# Shaping a nanobody against an archaeal PRC-barrel protein

The target is a PRC-barrel domain-containing protein from Archaea, and the sequence used here may be just one domain of it.

Target sequence: MAKVFASSLRDMRILTDKGLRVGRIFDMTVDENNGKIETIVVKPESREIAQSLNTDEDGNAVIPFSSVVAVRDYIVVSEKSLAIQRMKSR

The binder is a nanobody of 118 residues, with binding loops CDR1, CDR2 and CDR3. Its residues are numbered sequentially along the chain, without an antibody numbering scheme.

Starting nanobody: EVQLVESGGGLVQAGGSLRLSCAASGSNFFHLYSRWYRQAPGKQRELVASITFRGKTKYVDSVKGRFTISRDNAENTLYLQMNSLKPEDTAVYYCWDLIFRGQLRMYWGQGTQVTVSS

Computed backbone of the complex, before any changes:
């Protein structure tokens, strides 16, 4: 997986489908073979959000792109999908 | 399934102009982030210009004031207007596009040759 992202998009916000602010996009990961975006890497809005998600070594949330339900002026993720992700993390 | 097709390249005299186009095939696109790259013979591919979905642009210093990136969302086409061309602008120009269409994917065009003679 490779980072493909210029800093120009790092102000794009992530919301849940119920309007909860998750954070800001930091980066994305891509499958280099087919160009498909696999995850979004997010600077979390708060410590509580960070604790509710899978995080990397730097404290950024790592959200599978399968959780994304819409992309417009901001990225919308499914709260159901995030709750499932939380249950899988310890 | 999504194909990016560049056009508008060719041979031009120094001081001349060209307008490159990159048309995306298909429909229901959201263009999140678009770029032009170029690659001269024997050199690494370099970023030339970028434009975000909000219209924020950036340029490499060597083309600032001469090149303008733009996008026509109704026609799914990315443009690079190149003015005051110099021999050092000679390269294969590639479009790159980050497109949401049910999934979010990066796409590369196949490239179009730009040759600037002195």
């Amino acid at each position: 997986m490779a980072k493909v992202f210029a800093s120009s998009l790092r102000d794009m916000r992530i919301l849940t489908d119920k309007g909860l602010r998750v954070g800001r996009i930091f980066d994305m990961t891509v499958d280099e073979n087919n160009g498909k975006i696999e995850t979004i890497v997010v600077k979390p809005e708060s410590r509580e959000i960070a604790q509710s998600l899978n995080t990397d070594e730097d404290g950024n949330a790592v959200i599978p792109f399968s959780s994304v339900v819409a992309v417009r002026d901001y990225i919308v993720v499914s709260e159901k999908s995030l709750a499932i992700q939380r249950m899988k993390s310890r | 399934e999504v194909q990016l097709v560049e056009s508008g390249g060719g041979l031009v005299q120094a001081g001349g102009s060209l307008r490159l186009s990159c048309a995306a095939s298909g429909s229901n696109f959201f263009h999140l982030y678009s770029r032009w790259y170029r690659q001269a013979p024997g050199k690494q591919r370099e970023l030339v210009a970028s434009i975000t979905f909000r219209g924020k642009t950036k340029y490499v210093d060597s083309v600032k004031g001469r090149f303008t990136i733009s996008r026509d969302n109704a026609e799914n086409t990315l443009y690079l207007q190149m003015n005051s061309l110099k021999p050092e602008d000679t390269a294969v120009y590639y479009c790159w596009d980050l497109i949401f269409r049910g999934q979010l994917r990066m796409y590369w065009g196949q490239g179009t040759q730009v040759t600037v003679s002195s």

The site of interest on the target combines helical residues (Ser7 to Leu9, Phe65), strand residues (Met28, Val30, Val69 to Val71) and loops (Val4 to Ala6, Met12, Asn34 to Ile37, Arg72, Asp73). Much of it is hydrophobic, with polar and charged groups among the greasy ones.

Every structure and every effect on binding described here is computed, and none is measured. Each mutant is compared with the baseline, the best design up to that point. At first this is the starting nanobody, which the model cannot place on the target with confidence.

## Arg105Tyr

What happens if Arg105 in the nanobody's CDR3 trades its positive charge for the aromatic ring of tyrosine? With no dependable pose, the arginine has no partners we can name.

The mutant is predicted to bind more weakly and is dropped. Its placement is also uncertain, so contacts cannot tell us why.

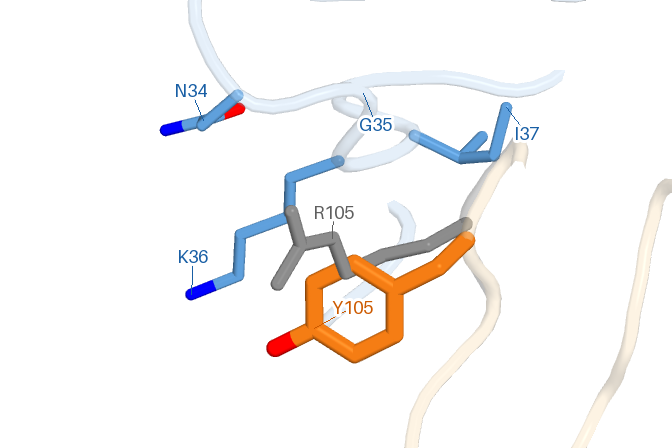
Arg105Tyr near target Asn34, Gly35, Lys36 and Ile37, with the old side chain gray, the new one orange and the target's residues blue. These views use one predicted model apiece and draw its polar contacts as dashes; the description keeps to bonds found in a majority of the models.

## Phe100Arg

What about the opposite kind of exchange, from ring to charge? Phe100, also in CDR3, likewise has no reliable contacts yet.

This replacement is predicted to be deleterious, and the baseline stands. The pose remains unsettled. A charge may suit a largely hydrophobic site poorly, but that is only a guess.

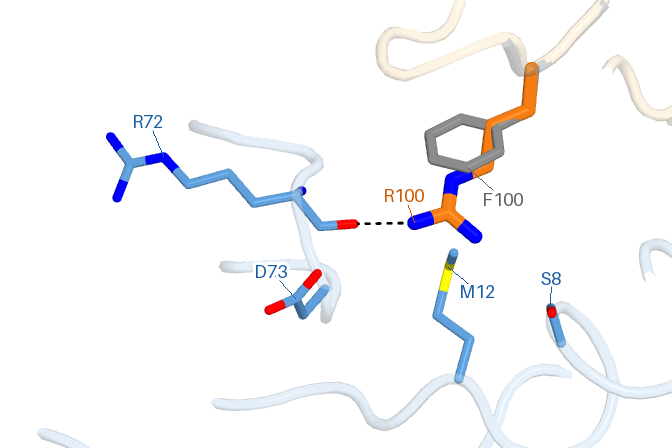
Phe100Arg, shown with target Ser8, Met12, Arg72 and Asp73.

## Gln103Asp

How does CDR3 respond when neutral Gln103, whose partners are equally unknown, becomes a shorter, negatively charged aspartate?

The modelled interaction gets stronger, and this mutant becomes the baseline. The nanobody now has a credible pose, in which Asp103 only grazes target Lys36 and Phe65. So little contact hardly explains the gain. The aspartate may be drawn to the lysine's positive charge, or it may favor a useful turn in the loop.

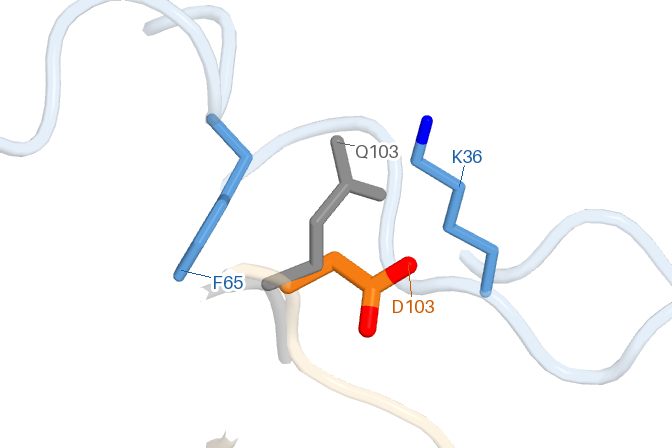
Gln103Asp beside target Lys36 and Phe65.

## Arg105Tyr with Asp103 in place

Does tyrosine at 105 behave differently in the new baseline? Here Arg105 hydrogen-bonds to the backbone of target Asn34 and lies against Gly35 and Lys36.

Binding is predicted to be much weaker, so arginine stays. The mutant has no trustworthy pose. A rigid ring probably cannot follow the target loop and reach its backbone as the long, flexible arginine does.

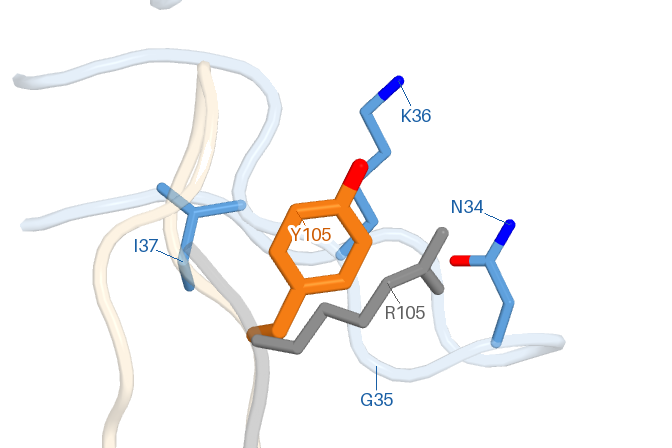
Arg105Tyr in the Asp103 design, with target Asn34, Gly35, Lys36 and Ile37.

## Phe53Met

In CDR2, Phe53 rests against target Leu9, Met12 and Asp73. What does methionine, hydrophobic but flexible, do in its place?

It is predicted to weaken binding greatly and is not kept. The model no longer settles on a pose, which suggests that this patch needs the broad, flat shape of the ring as well as its hydrophobicity.

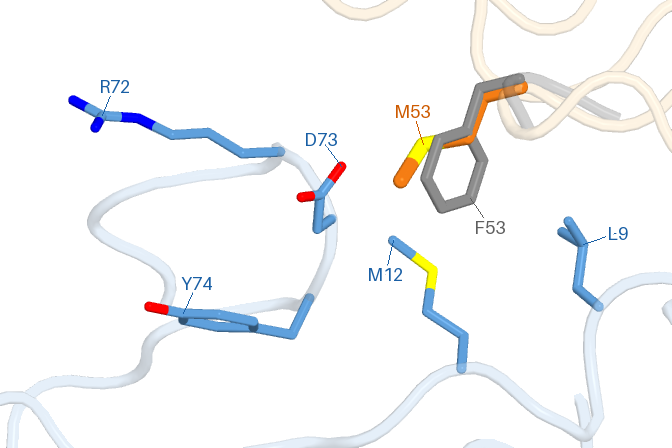
Phe53Met among target Leu9, Met12, Arg72, Asp73 and Tyr74.

## Arg105Ser

Arg105 lies along target Gly35 and Lys36 and bonds to the Asn34 backbone. How does a small hydrogen-bond donor, serine, fare there?

The modelled interaction gets far weaker, and the baseline is unchanged. The placement becomes unreliable. Serine is probably too short either to reach that backbone or to cover the loop.

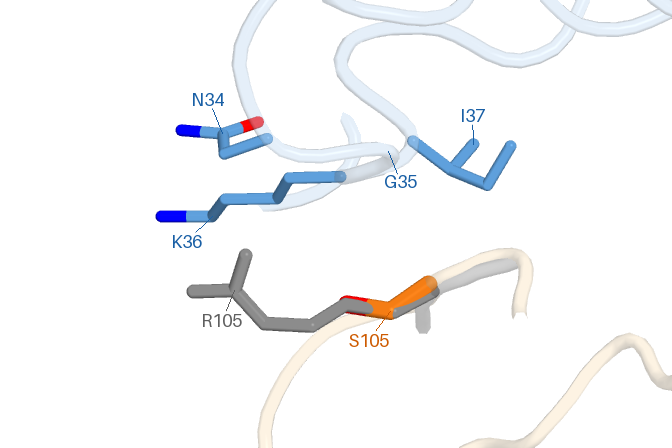
Arg105Ser next to target Asn34, Gly35, Lys36 and Ile37.

## Asp103Thr

The nanobody's Asp103 makes only glancing contact with target Lys36 and Phe65. What follows if it becomes threonine, similar in size but neutral and branched?

The mutant is predicted to bind more weakly, so aspartate remains. Confidence in the pose goes too. Since glutamine also falls short here, polarity alone seems insufficient, and aspartate's charge or backbone preferences may be what counts.

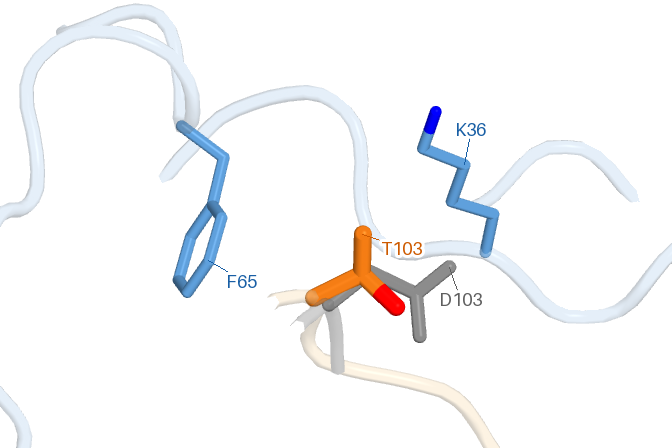
Asp103Thr with target Lys36 and Phe65.

## Asp103Phe

And if Asp103, at the fringe of target Lys36 and Phe65, becomes a large aromatic phenylalanine?

This replacement is predicted to be strongly deleterious and is discarded. No dependable pose emerges, so there is no evidence of stacking with Phe65. The ring removes the charge and adds bulk, and either could upset the loop.

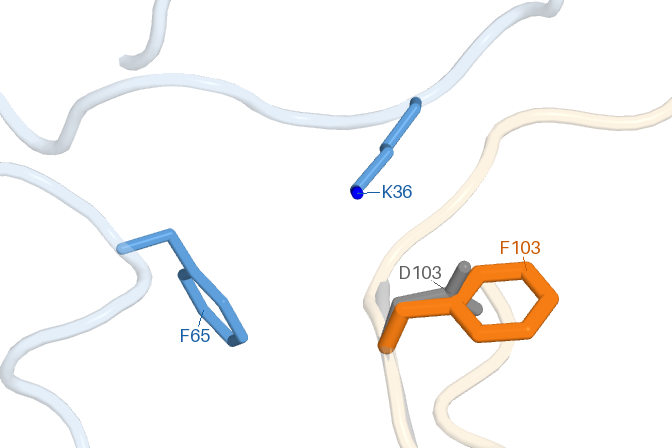
Asp103Phe alongside target Lys36 and Phe65.

## Phe100Tyr

In the baseline, the nanobody's Phe100 sits against target Phe65 and Val71. What does adding a hydroxyl to the ring do?

It is predicted to strengthen binding, and Tyr100 joins Asp103 in the baseline. Tyrosine keeps both partners and also reaches target Ala70. No hydrogen bond appears, so the likely benefit is a slightly longer side chain covering more of the strand.

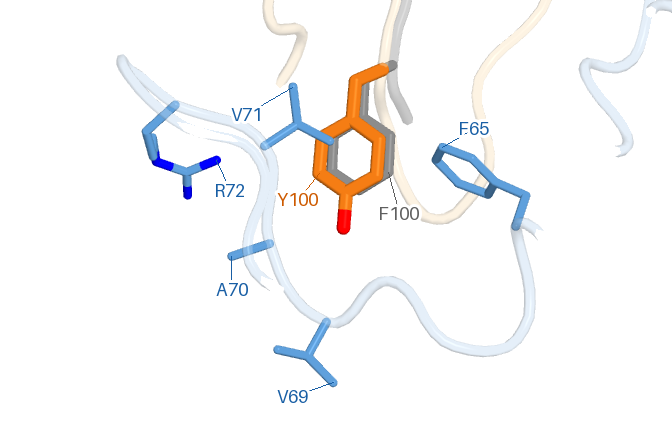
Phe100Tyr against target Phe65, Val69, Ala70, Val71 and Arg72.

## Arg105Leu

Arg105 offers both packing, against target Gly35 and Lys36, and a hydrogen bond to the Asn34 backbone. What happens with leucine, which can offer only packing?

Much weaker binding is predicted, and arginine is retained. The pose again becomes uncertain. With aromatic, small polar and aliphatic residues all losing ground, arginine's combination of reach and a charged, hydrogen-bonding tip seems to matter.

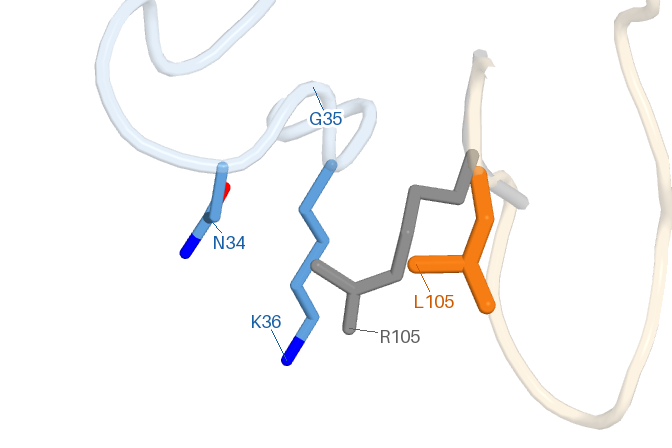
Arg105Leu near target Asn34, Gly35 and Lys36.

## Phe53Leu

How does leucine, more compact than methionine, compare with the nanobody's Phe53 on target Leu9, Met12 and Asp73?

The modelled interaction weakens sharply, so the ring stays. This mutant cannot be placed with confidence either. Both nonaromatic replacements point to a need for a wide face that spans the target's helix and neighboring loops.

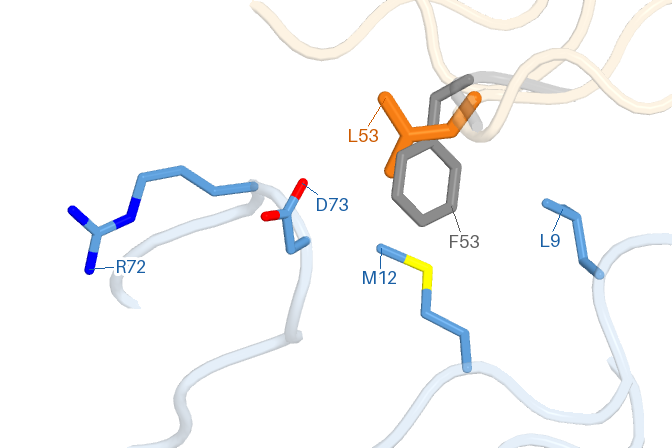
Phe53Leu with target Leu9, Met12, Arg72 and Asp73.

## Phe30Ile

In CDR1, Phe30 leans on target Val71 and Arg72. What is the effect of a smaller, branched isoleucine?

The mutant is predicted to bind far more weakly and is set aside. Ile30 holds on to Val71 but loses Arg72, and the interface shifts elsewhere. The nanobody's Leu32 and Phe53 leave target Leu9, picking up Val71 and Arg72 respectively, while Tyr100 loses target Ala70. A new hydrogen bond from nanobody Arg54 to the backbone of target Asp11 evidently does not compensate. The ring at 30 probably helps keep the other side chains seated.

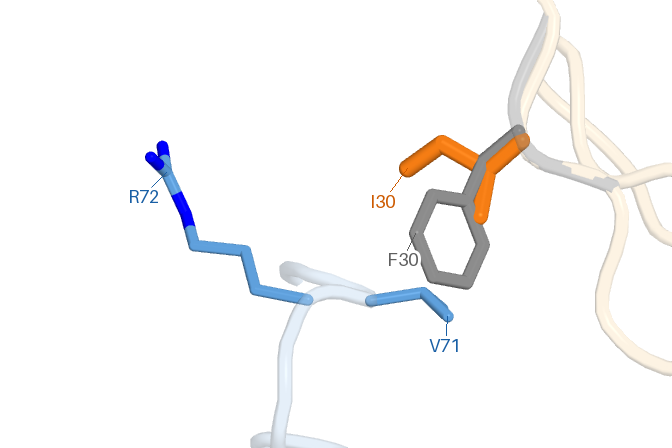
Phe30Ile beside target Val71 and Arg72.

## Tyr33Leu

Also in CDR1, Tyr33 hydrogen-bonds to target Ser8 and packs against Ser8 and Leu9. What happens when leucine takes its place?

The replacement is predicted to be beneficial and is carried forward with Asp103 and Tyr100. Leu33 gives up Ser8, keeps Leu9 and gains target Ala6. A compact hydrophobic side chain probably fits better between these nonpolar residues. The lost hydrogen bond may have been worth little, since water can satisfy the same groups.

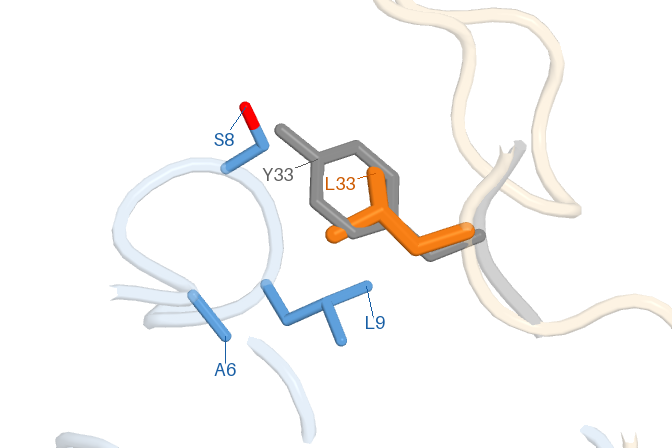
Tyr33Leu against target Ala6, Ser8 and Leu9.

## Lys56Gln

Lys56 in CDR2 just brushes target Ser8. What comes of exchanging it for uncharged glutamine?

The change is predicted to be about neutral, and the baseline keeps lysine. Gln56 makes faint contact with target Ser8 and Asp11. Both side chains probably remain mostly in solvent at the rim, where they contribute little.

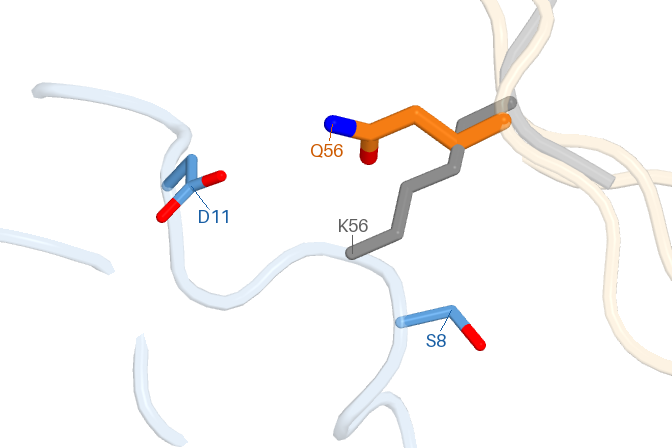
Lys56Gln near target Ser8 and Asp11.

## Tyr100Phe

The nanobody's Tyr100 covers target Phe65, Ala70 and Val71. With Leu33 now present, what does removing the hydroxyl do?

The modelled interaction gets weaker, so tyrosine stays. Phe100 keeps Phe65 and Val71 but no longer reaches Ala70. This mirrors the earlier exchange and supports the idea that the extra reach is useful.

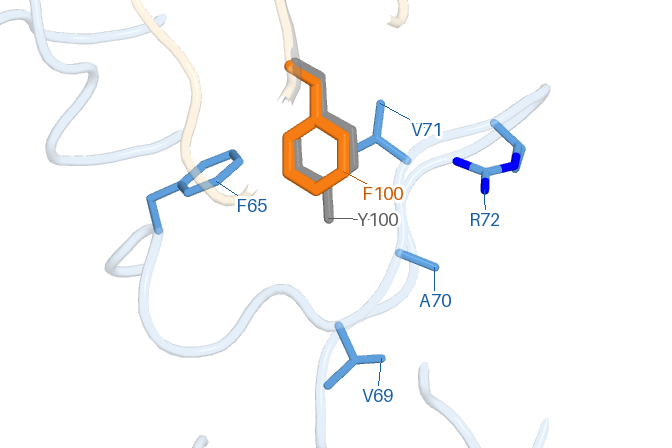
Tyr100Phe with target Phe65, Val69, Ala70, Val71 and Arg72.

## Leu104Tyr

Leu104 in CDR3 nestles against target Met28, Ile37 and Phe65, and its backbone hydrogen-bonds to that of Ile37. How does a larger tyrosine fare here?

It is predicted to weaken binding severely and is not adopted. The model loses its hold on the pose. A long ring with a polar tip may crowd this hydrophobic spot and pull the paired backbones apart.

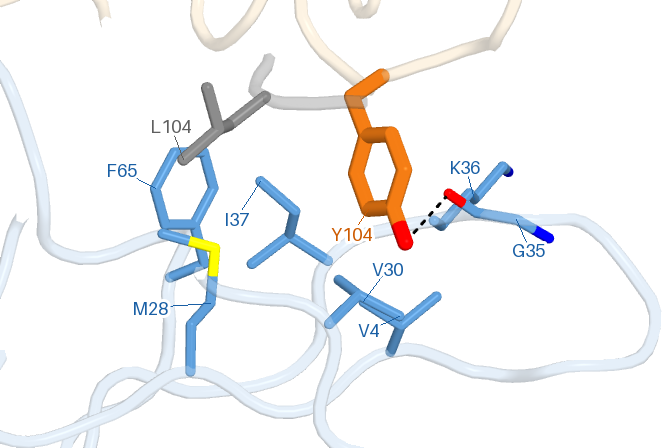
Leu104Tyr among target Val4, Met28, Val30, Gly35, Lys36, Ile37 and Phe65.

## What this target wants

The best design is Tyr33Leu + Phe100Tyr + Gln103Asp. It is predicted to bind far more tightly than the starting nanobody, and its interface is modelled with confidence.

Final nanobody: EVQLVESGGGLVQAGGSLRLSCAASGSNFFHLLSRWYRQAPGKQRELVASITFRGKTKYVDSVKGRFTISRDNAENTLYLQMNSLKPEDTAVYYCWDLIYRGDLRMYWGQGTQVTVSS

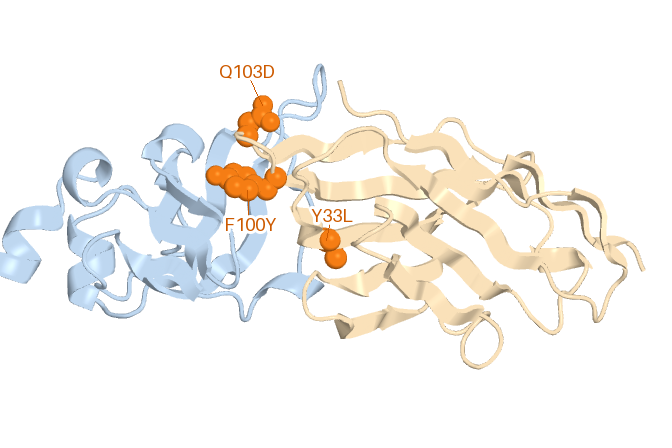
The final complex, with the target pale blue, the nanobody pale orange and the side chains that differ from the start as orange spheres.

The predictions favor a CDR3 that combines hydrophobic packing with backbone recognition. Leucine at 104 fits against target Met28, Ile37 and Phe65, tyrosine at 100 extends to target Ala70, and arginine at 105 reaches the backbone of target Asn34. Aspartate is preferred at 103, despite its slight contact. The nanobody's Leu104 and Met106 also pair their backbones with target Ile37 and Gly35.

In CDR1 and CDR2, the predictions favor phenylalanine at 30, against target Val71 and Arg72, and at 53, against Leu9, Met12 and Asp73. At 33 they prefer compact leucine beside target Ala6 and Leu9, while 56 accepts lysine or glutamine.

Other nanobody residues contribute contacts but remain untested. Trp96 touches target Val4, Leu98 touches Met28 and Ile37, and Leu32 and Thr52 gather around Leu9. Arg35 and Arg54 hydrogen-bond to the backbones of target Phe5 and Asp73 respectively.

The changes to avoid, as far as the predictions go, are swapping the rings at 30 or 53 for aliphatic side chains, putting a bulky aromatic at 103 or 104, and giving up Asp103 or Arg105.